Minibinder design against a bacterial DUF3240 family protein

Target, a bacterial DUF3240 family protein (possibly a single domain of it): MKFLIITSVKEHEKDVLNLFKKAKITAFSDVDINGFKTNSAENLIDNWFSNSTDKIRSTLFFTFTEKEKIAVLLEAFKQFNQQKNLINPLRAIVLDVAQFI

Starting binder: SNLSEEEELEEVKALAKKIEAKINEKRRLQGNPPVVEFDEEDIEEQVKETGPEEVMEMFMAALQALIRLLENQ

Computed backbone of the complex, before any changes:
């Protein structure tokens, strides 16, 4: 069992949902968040508490899923990012879970 | 901030514990067992492979999302 964290700009929210369907990931949570500009990452923590109009509207997705589905999804994410040549690419972190019941 | 490598790793681990706590709080409120625990050795590998700044960015985004979900209950 793995824990998957994904961020996407709001423009690509539907694309992420379609990629989830292709990977057969059907149980997940999504929440609107304020993203960071990639060119100004030095103030990452301050951007969480700022009400700046320069923030990029984003969506965070998270779920627990199996490694086989993650492998399918991450390959699709890599291809999506390359095909679109995105300034704000889809991002993913995968954590191993030592205990899950 | 110009933290040492050890200080950056400890900050990442502290963020991971906060994510773990928020996930377990959400699971408890949903009637699920609140016993999710992340593997610290895997977190250390993620920091080495990805970089502590990117891991911190993703973890801070996850905390923001979990806090918003809990506030809407």
């Amino acid at each position: 069992m793995k824990f998957l964290i994904i961020t996407s700009v709001k423009e690509h929210e539907k694309d992420v949902l379609n990629l989830f369907k292709k990977a057969k990931i059907t149980a997940f949570s999504d929440v609107d968040i304020n993203g960071f500009k990639t060119n100004s990452a030095e103030n990452l923590i301050d951007n969480w508490f700022s009400n700046s109009t320069d923030k990029i509207r984003s969506t965070l997705f998270f779920t627990f899923t199996e490694k086989e589905k993650i492998a399918v999804l991450l390959e699709a994410f890599k291809q999506f990012n390359q095909q679109k040549n995105l300034i704000n690419p889809l991002r993913a972190i995968v954590l191993d879970v030592a205990q899950f019941i | 901030s110009n933290l040492s490598e050890e200080e950056e790793l400890e900050e990442v681990k502290a963020l991971a514990k906060k994510i773990e706590a928020k996930i377990n709080e959400k699971r408890r409120l949903q009637g699920n067992p609140p016993v999710v625990e992340f593997d610290e050795e895997d977190i250390e590998e993620q920091v080495k492979e990805t970089g502590p700044e990117e891991v911190m960015e993703m973890f801070m985004a996850a905390l923001q999302a979990l806090i918003r979900l809990l506030e809407n209950q």

All structures and effects on binding described here came from computer predictions, not from experiments.

The first design, M58->I + L69->M, outperformed the starting binder in silico. Both positions lay in binder helix 3. M58 had spread across target I5, I6, T7, R91, A92 and I93, whereas the shorter, branched isoleucine kept to I5, R91 and I93. M69 met target V31 and F62, as the leucine had. A better fit to these largely hydrophobic strands was plausible, but neither mutation could be credited alone. This design became the template for further mutations.

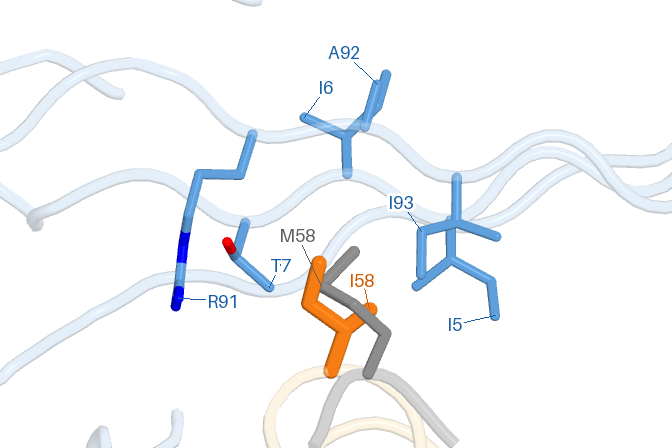
M58->I beside target I5, T7, R91 and I93, with the old side chain in gray, the new one in orange and target residues in blue. Throughout, dashed lines are the polar contacts of just the one model drawn; a bond that most other predictions lack is treated as absent in the text.

With E8->Q + Q46->A, predicted binding was much weaker than the template's. Binder position 8, in helix 1, had no lasting target contact in either form. Q46, in helix 2, had hydrogen-bonded to the backbone of target V94, while alanine only grazed target I93. That lost bond alone was not a convincing explanation for so large a drop. Both mutations were discarded.

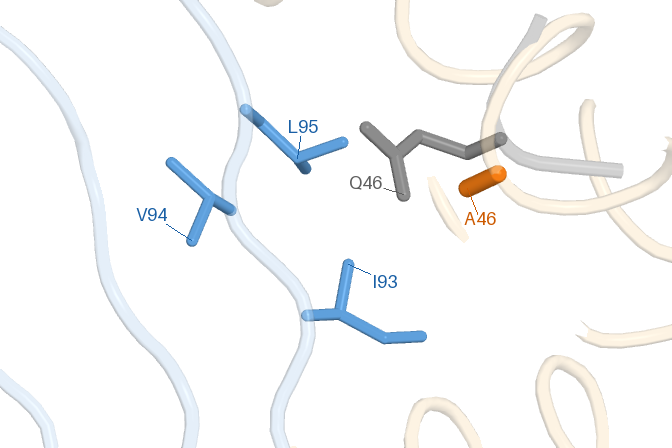
Q46->A next to target I93, V94 and L95.

D42->P + E54->D underperformed severely in silico, and the binder could no longer be placed reliably on the target. In the template, binder D42 in helix 2 lay against target L95 and D96 and hydrogen-bonded to the D96 backbone, while binder E54 in helix 3 only brushed target R91. Proline cannot make that side-chain bond and may also have distorted the helix. The template was kept.

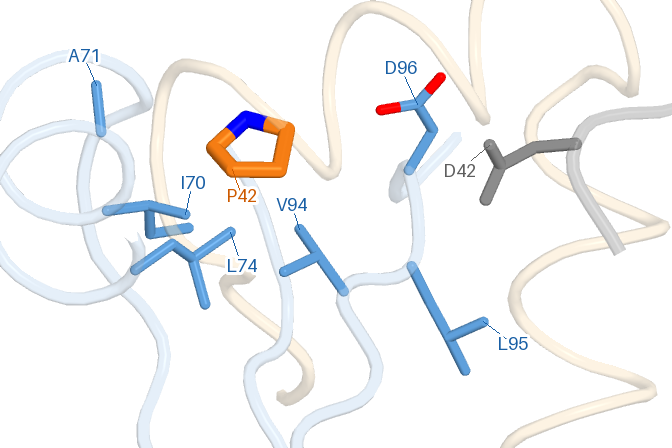
D42->P near target V94, L95 and D96, with the variant superposed on the template's pose.

E53->D + F59->Y was predicted to weaken binding greatly and was dropped. Binder position 53 stayed marginal to the interface. F59, in helix 3, had rested on target I5, I93 and L95, and the tyrosine no longer reached I5. The likely reading was that a polar hydroxyl suited this hydrophobic patch poorly, though the mutations were not tested separately.

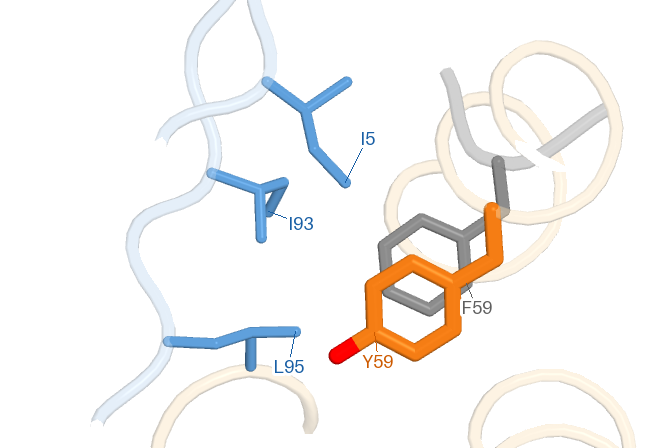
F59->Y with target I5, I93 and L95.

F38->W + F59->W also fell far below the template in silico, giving no trustworthy model of the complex. F38, in the binder loop after helix 1, had covered target F3, L95 and V97, and binder F59 shared L95 with it. Tryptophan is also aromatic, but a pair of larger rings may have overcrowded this space. Both phenylalanines stayed.

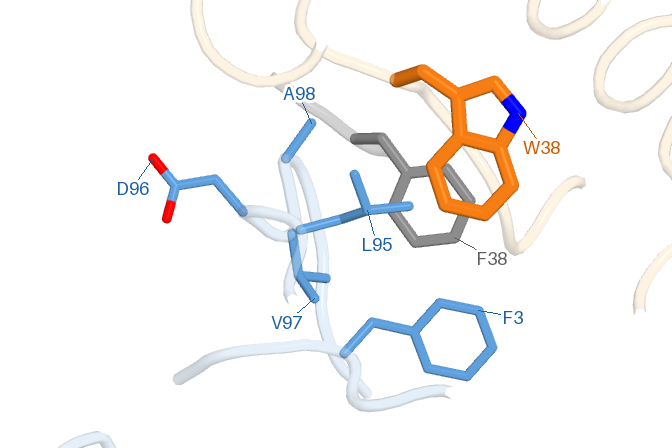
F38->W near target F3, L95 and V97.

Predicted binding was stronger with I23->L + R68->K. In binder helix 1, L23 met the same target rings as the isoleucine, F3 and F64. In helix 3, K68 kept the arginine's hydrogen bond to the backbone of target D32 and added contact with target V31. Nearby, binder Q64 reached target I33 and binder A65 reached target L60, although binder D42 lost touch with target L95. The gain may have come from helix 3 settling more closely. This design became the new template.

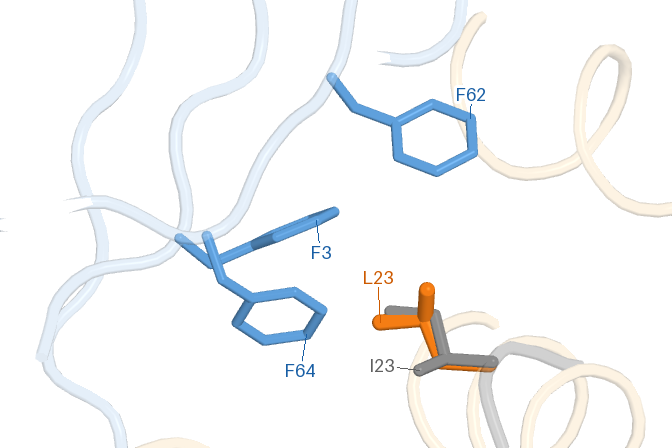
I23->L beside target F3, F62 and F64.

A61->W + A65->W underperformed by a wide margin in silico, with no dependable placement of the binder. These alanines sat one turn apart on the target-facing side of binder helix 3. A61 lightly touched target T7, I33, W48 and L60, and A65 lay against target V31 and L60. Together, the tryptophans probably needed more room than this face offered, and neither was kept.

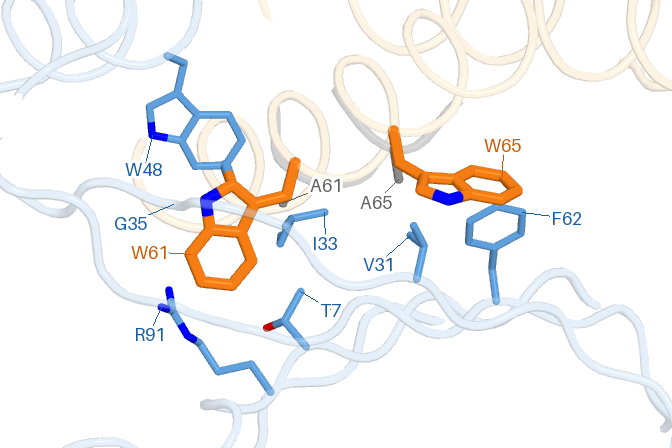
A61->W + A65->W among target T7, V31, I33, W48 and F62.

E11->Q + D42->A left predicted binding essentially unchanged. Binder position 11, in helix 1, stayed out of the interface. Alanine at 42 still touched target D96 and removed a negative charge from beside it, but gave up the hydrogen bond to its backbone. Reduced repulsion and the lost bond may have cancelled out. The template stood.

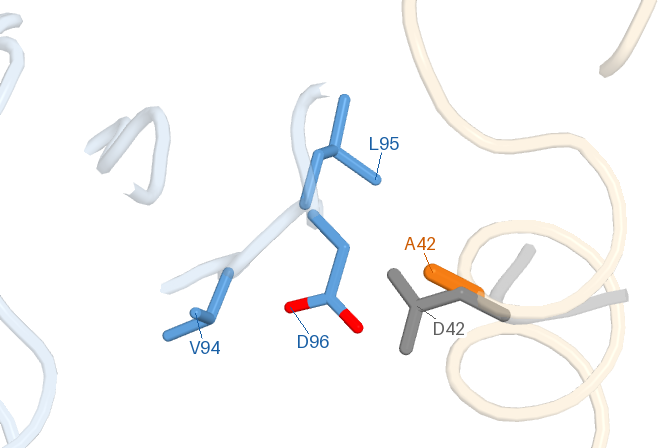
D42->A next to target V94, L95 and D96.

D42->S + A61->L was predicted to strengthen binding. Binder S42 kept the hydrogen bond to the backbone of target D96 without bringing a like charge, and it also met target L95. Binder L61 replaced the alanine's glancing contacts with a firm one on target I33. Binder Q46 gained contact with target I93 and V94, while binder Q64 left I33. Both mutations made chemical sense, so the credit could not be divided, and both went into the template.

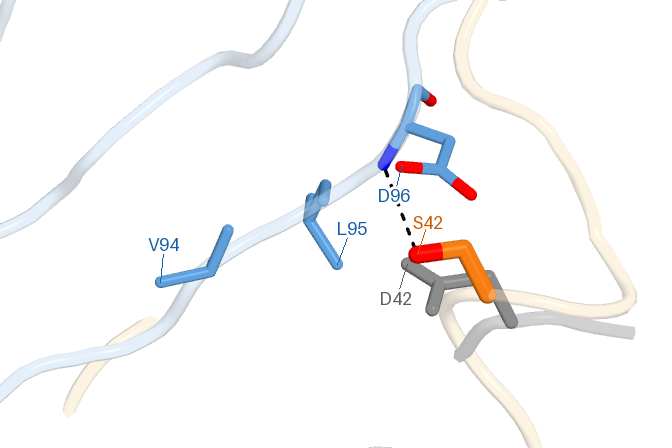
D42->S next to target V94, L95 and D96.

P33->W + L61->S underperformed the new template in silico. P33, in the binder loop, had leaned on target I101, but the tryptophan found no stable partner. Serine at binder position 61 only skimmed target I33, W48 and L60. Each mutation gave up a nonpolar contact, so either might have contributed, and both were rejected.

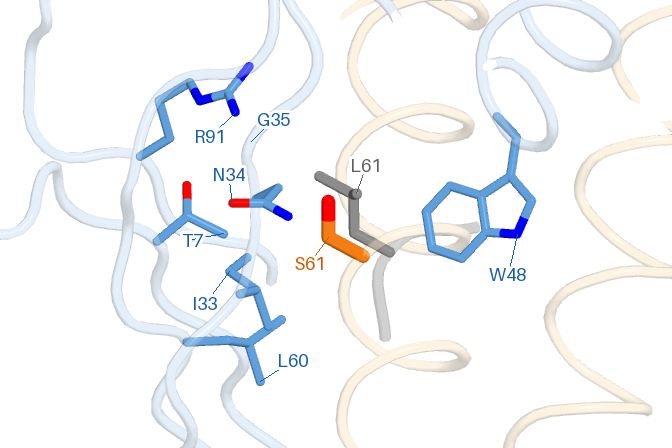
L61->S near target I33, W48 and L60.

Predicted binding held level with V12->I + E41->K. Neither binder position, in helices 1 and 2 respectively, had a persistent target contact before or after, which fitted the tolerance of even a charge reversal. Binder Q46 lost its contact with target V94 at no evident cost. The template did not change.

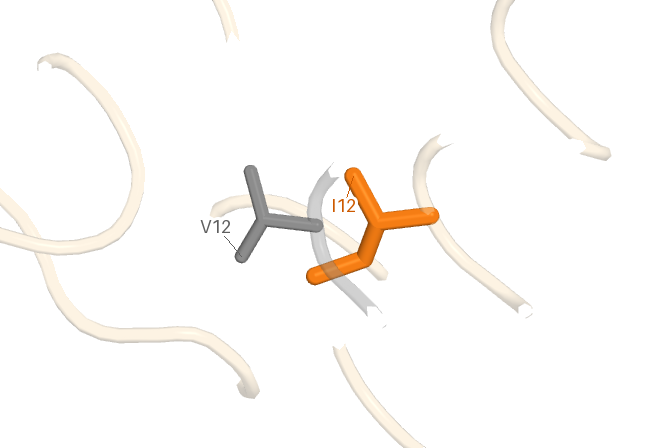
V12->I, with no target residue near enough to be shown.

R27->K + F59->Q was predicted to weaken binding. R27, in binder helix 1, had rested on target F100 and hydrogen-bonded to the backbone of I101, and the lysine did neither. Binder Q59 lost target I5 and L95 and only grazed I93. The binder loop also lost contacts with target Q99 and I101. The result suggested a need for arginine at 27, a hydrophobic side chain at 59, or both, and the mutations were dropped.

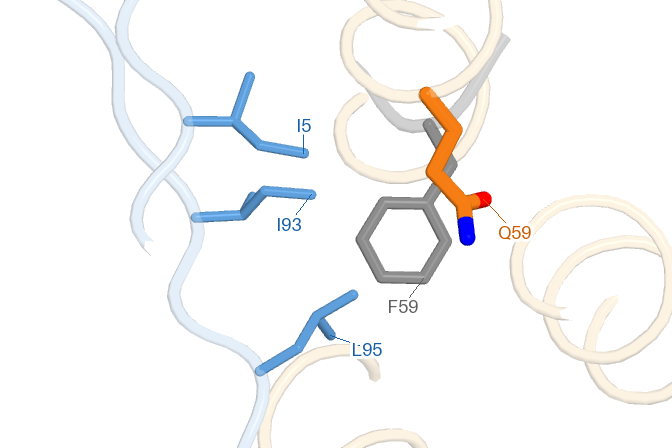
F59->Q with target I5, I93 and L95.

Q46->A + A62->L performed on a par with the template in silico. Binder A46 retained only faint contact with target I93 and L95. In helix 3, binder A62 had touched only target I5, whereas leucine also reached F3, L60 and F62. The added hydrophobic contact may have offset the loss at 46, or both may have mattered little. Either way, Q46->A did not always bring the drop seen when it was paired with E8->Q. The template was retained.

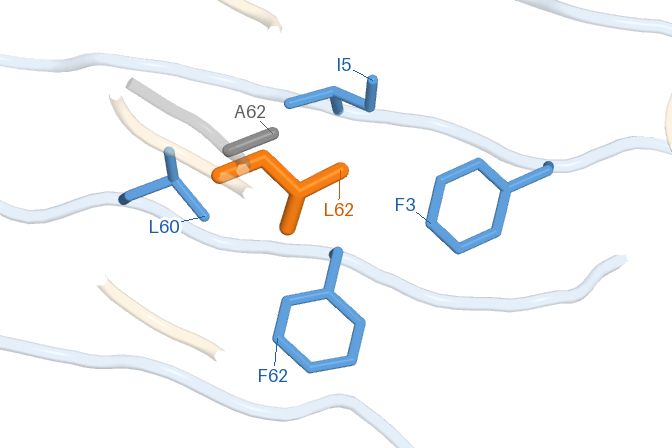
A62->L among target F3, I5, L60 and F62.

Q46->N + E54->F made no appreciable difference to predicted binding. Binder N46 traded the glutamine's contacts with target I93 and V94 for a hydrogen bond to the V94 backbone. Binder E54 had by now formed a salt bridge with target R91, and the phenylalanine lay against R91 and I93 instead. These positions appeared to accept alternative chemistry, but the pair was not adopted.

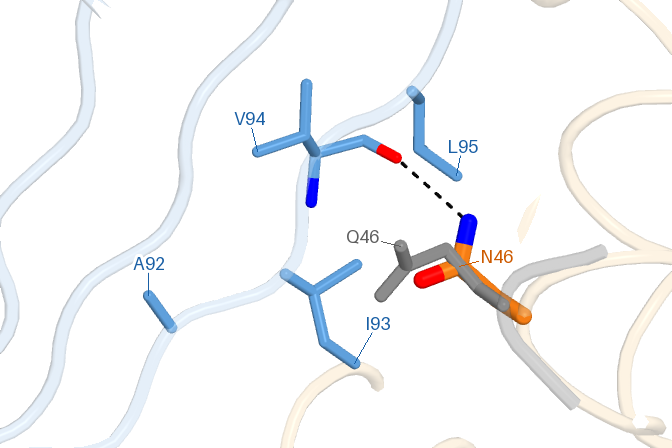
Q46->N beside target I93, V94 and L95.

Predicted binding was far weaker with F38->V + I58->L. Binder V38 kept target L95 but fell short of F3 and V97, and binder L58 kept target R91 and I93 but lost I5. In the loop, binder V35 came away from target Q99 and I101, and binder E37 lost its backbone hydrogen bond with Q99. This suggested that the F38 ring helped seat the whole loop, although the mutation at 58 may have shared the blame. Both were discarded.

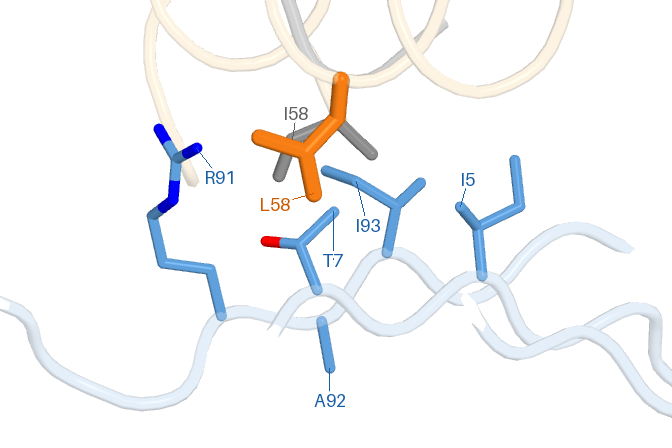
I58->L near target I5, R91 and I93.

V36->W + A62->W underperformed in silico. In the binder loop, W36 added target F3 to the valine's partners, F64 and F100. Binder W62 reached target F3, I5, L60 and F62, as leucine had. However, binder P33 lost target I101, binder V35 lost target Q99, and binder I58 lost target I5. The bulky rings may have won their own contacts by displacing their neighbors, and they were not carried forward.

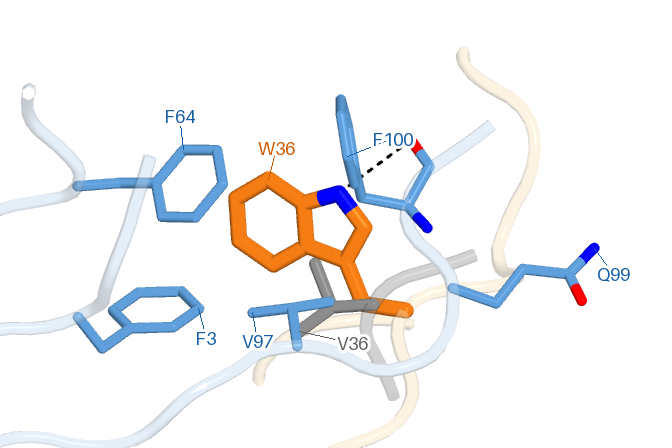
V36->W beside target F3, F64 and F100.

Q46->R + I58->E was predicted to weaken binding drastically, leaving the binder's position uncertain. In the template, binder Q46 met target I93 and V94, and binder I58 met target I5, R91 and I93. Despite the nearby positive R91, a carboxylate among those isoleucines was probably costly to bury, and the arginine at 46 may have added to the problem. The template was kept.

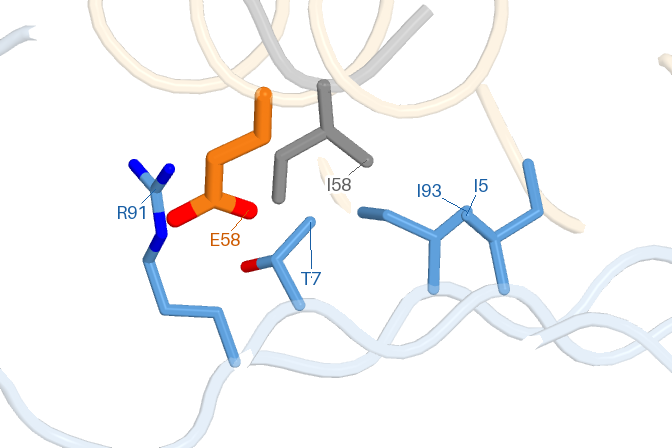
I58->E near target I5, R91 and I93, with the variant superposed on the template's pose.

With S42->G + L61->H, predicted binding was weaker. Binder G42 lost target L95 and the hydrogen bond to the D96 backbone, and glycine also tends to destabilize helices. Binder H61 kept target I33 and extended to G35 and F36, but was more polar than the leucine. Binder E45 also came close to the like-charged target D96. Any of these could have outweighed the new contacts, and the pair was rejected.

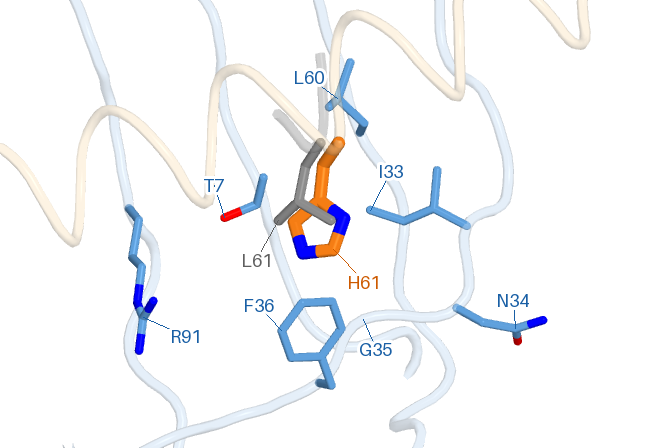
L61->H near target I33, G35 and F36.

The best design overall was the last template, which carried I23->L + D42->S + M58->I + A61->L + R68->K + L69->M. It far outperformed the starting binder in silico, and its interface was predicted with confidence.

Final binder: SNLSEEEELEEVKALAKKIEAKLNEKRRLQGNPPVVEFDEESIEEQVKETGPEEVMEIFMLALQALIKMLENQ

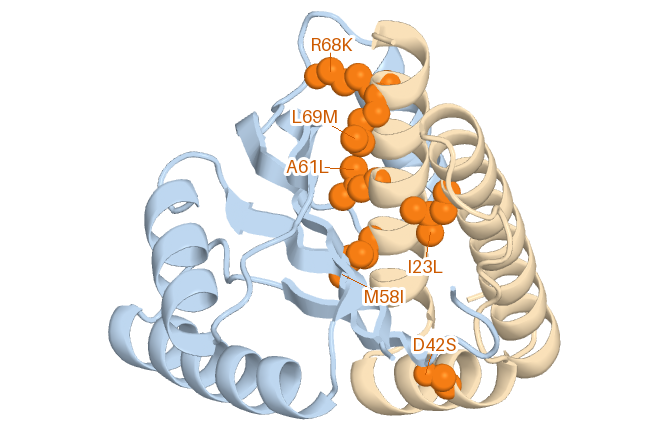
The final complex, with the target in pale blue, the binder in pale orange and side chains that differ from the start as orange spheres.

The predictions favored a binder that covered the target's hydrophobic strands with closely sized nonpolar side chains. At the center, these were binder F38 on target F3, L95 and V97, binder F59 on target I5, I93 and L95, and binder I58 on target I5, R91 and I93. Around them, binder L23 and V36 met target F64, binder L61 met target I33, and binder A65, L66 and M69 covered target V31 and F62. Binder position 62 accommodated alanine or leucine.

At the edges, the favored designs hydrogen-bonded to the target backbone: binder R27 to I101, the main chain of binder E37 and D39 to A98, Q99 and D96, and binder K68 to D32. Beside the acidic target D96, a small, neutral hydrogen-bonding residue such as serine appeared to suit binder position 42. Binder positions 46 and 54 seemed more adaptable.

Because mutations came in pairs, the warnings for single positions remain inferences. The predictions disfavored designs with polar or charged residues at binder positions 58, 59 or 61, a smaller residue at 38, lysine at 27, proline or glycine at 42, or tryptophans crowded into the interface.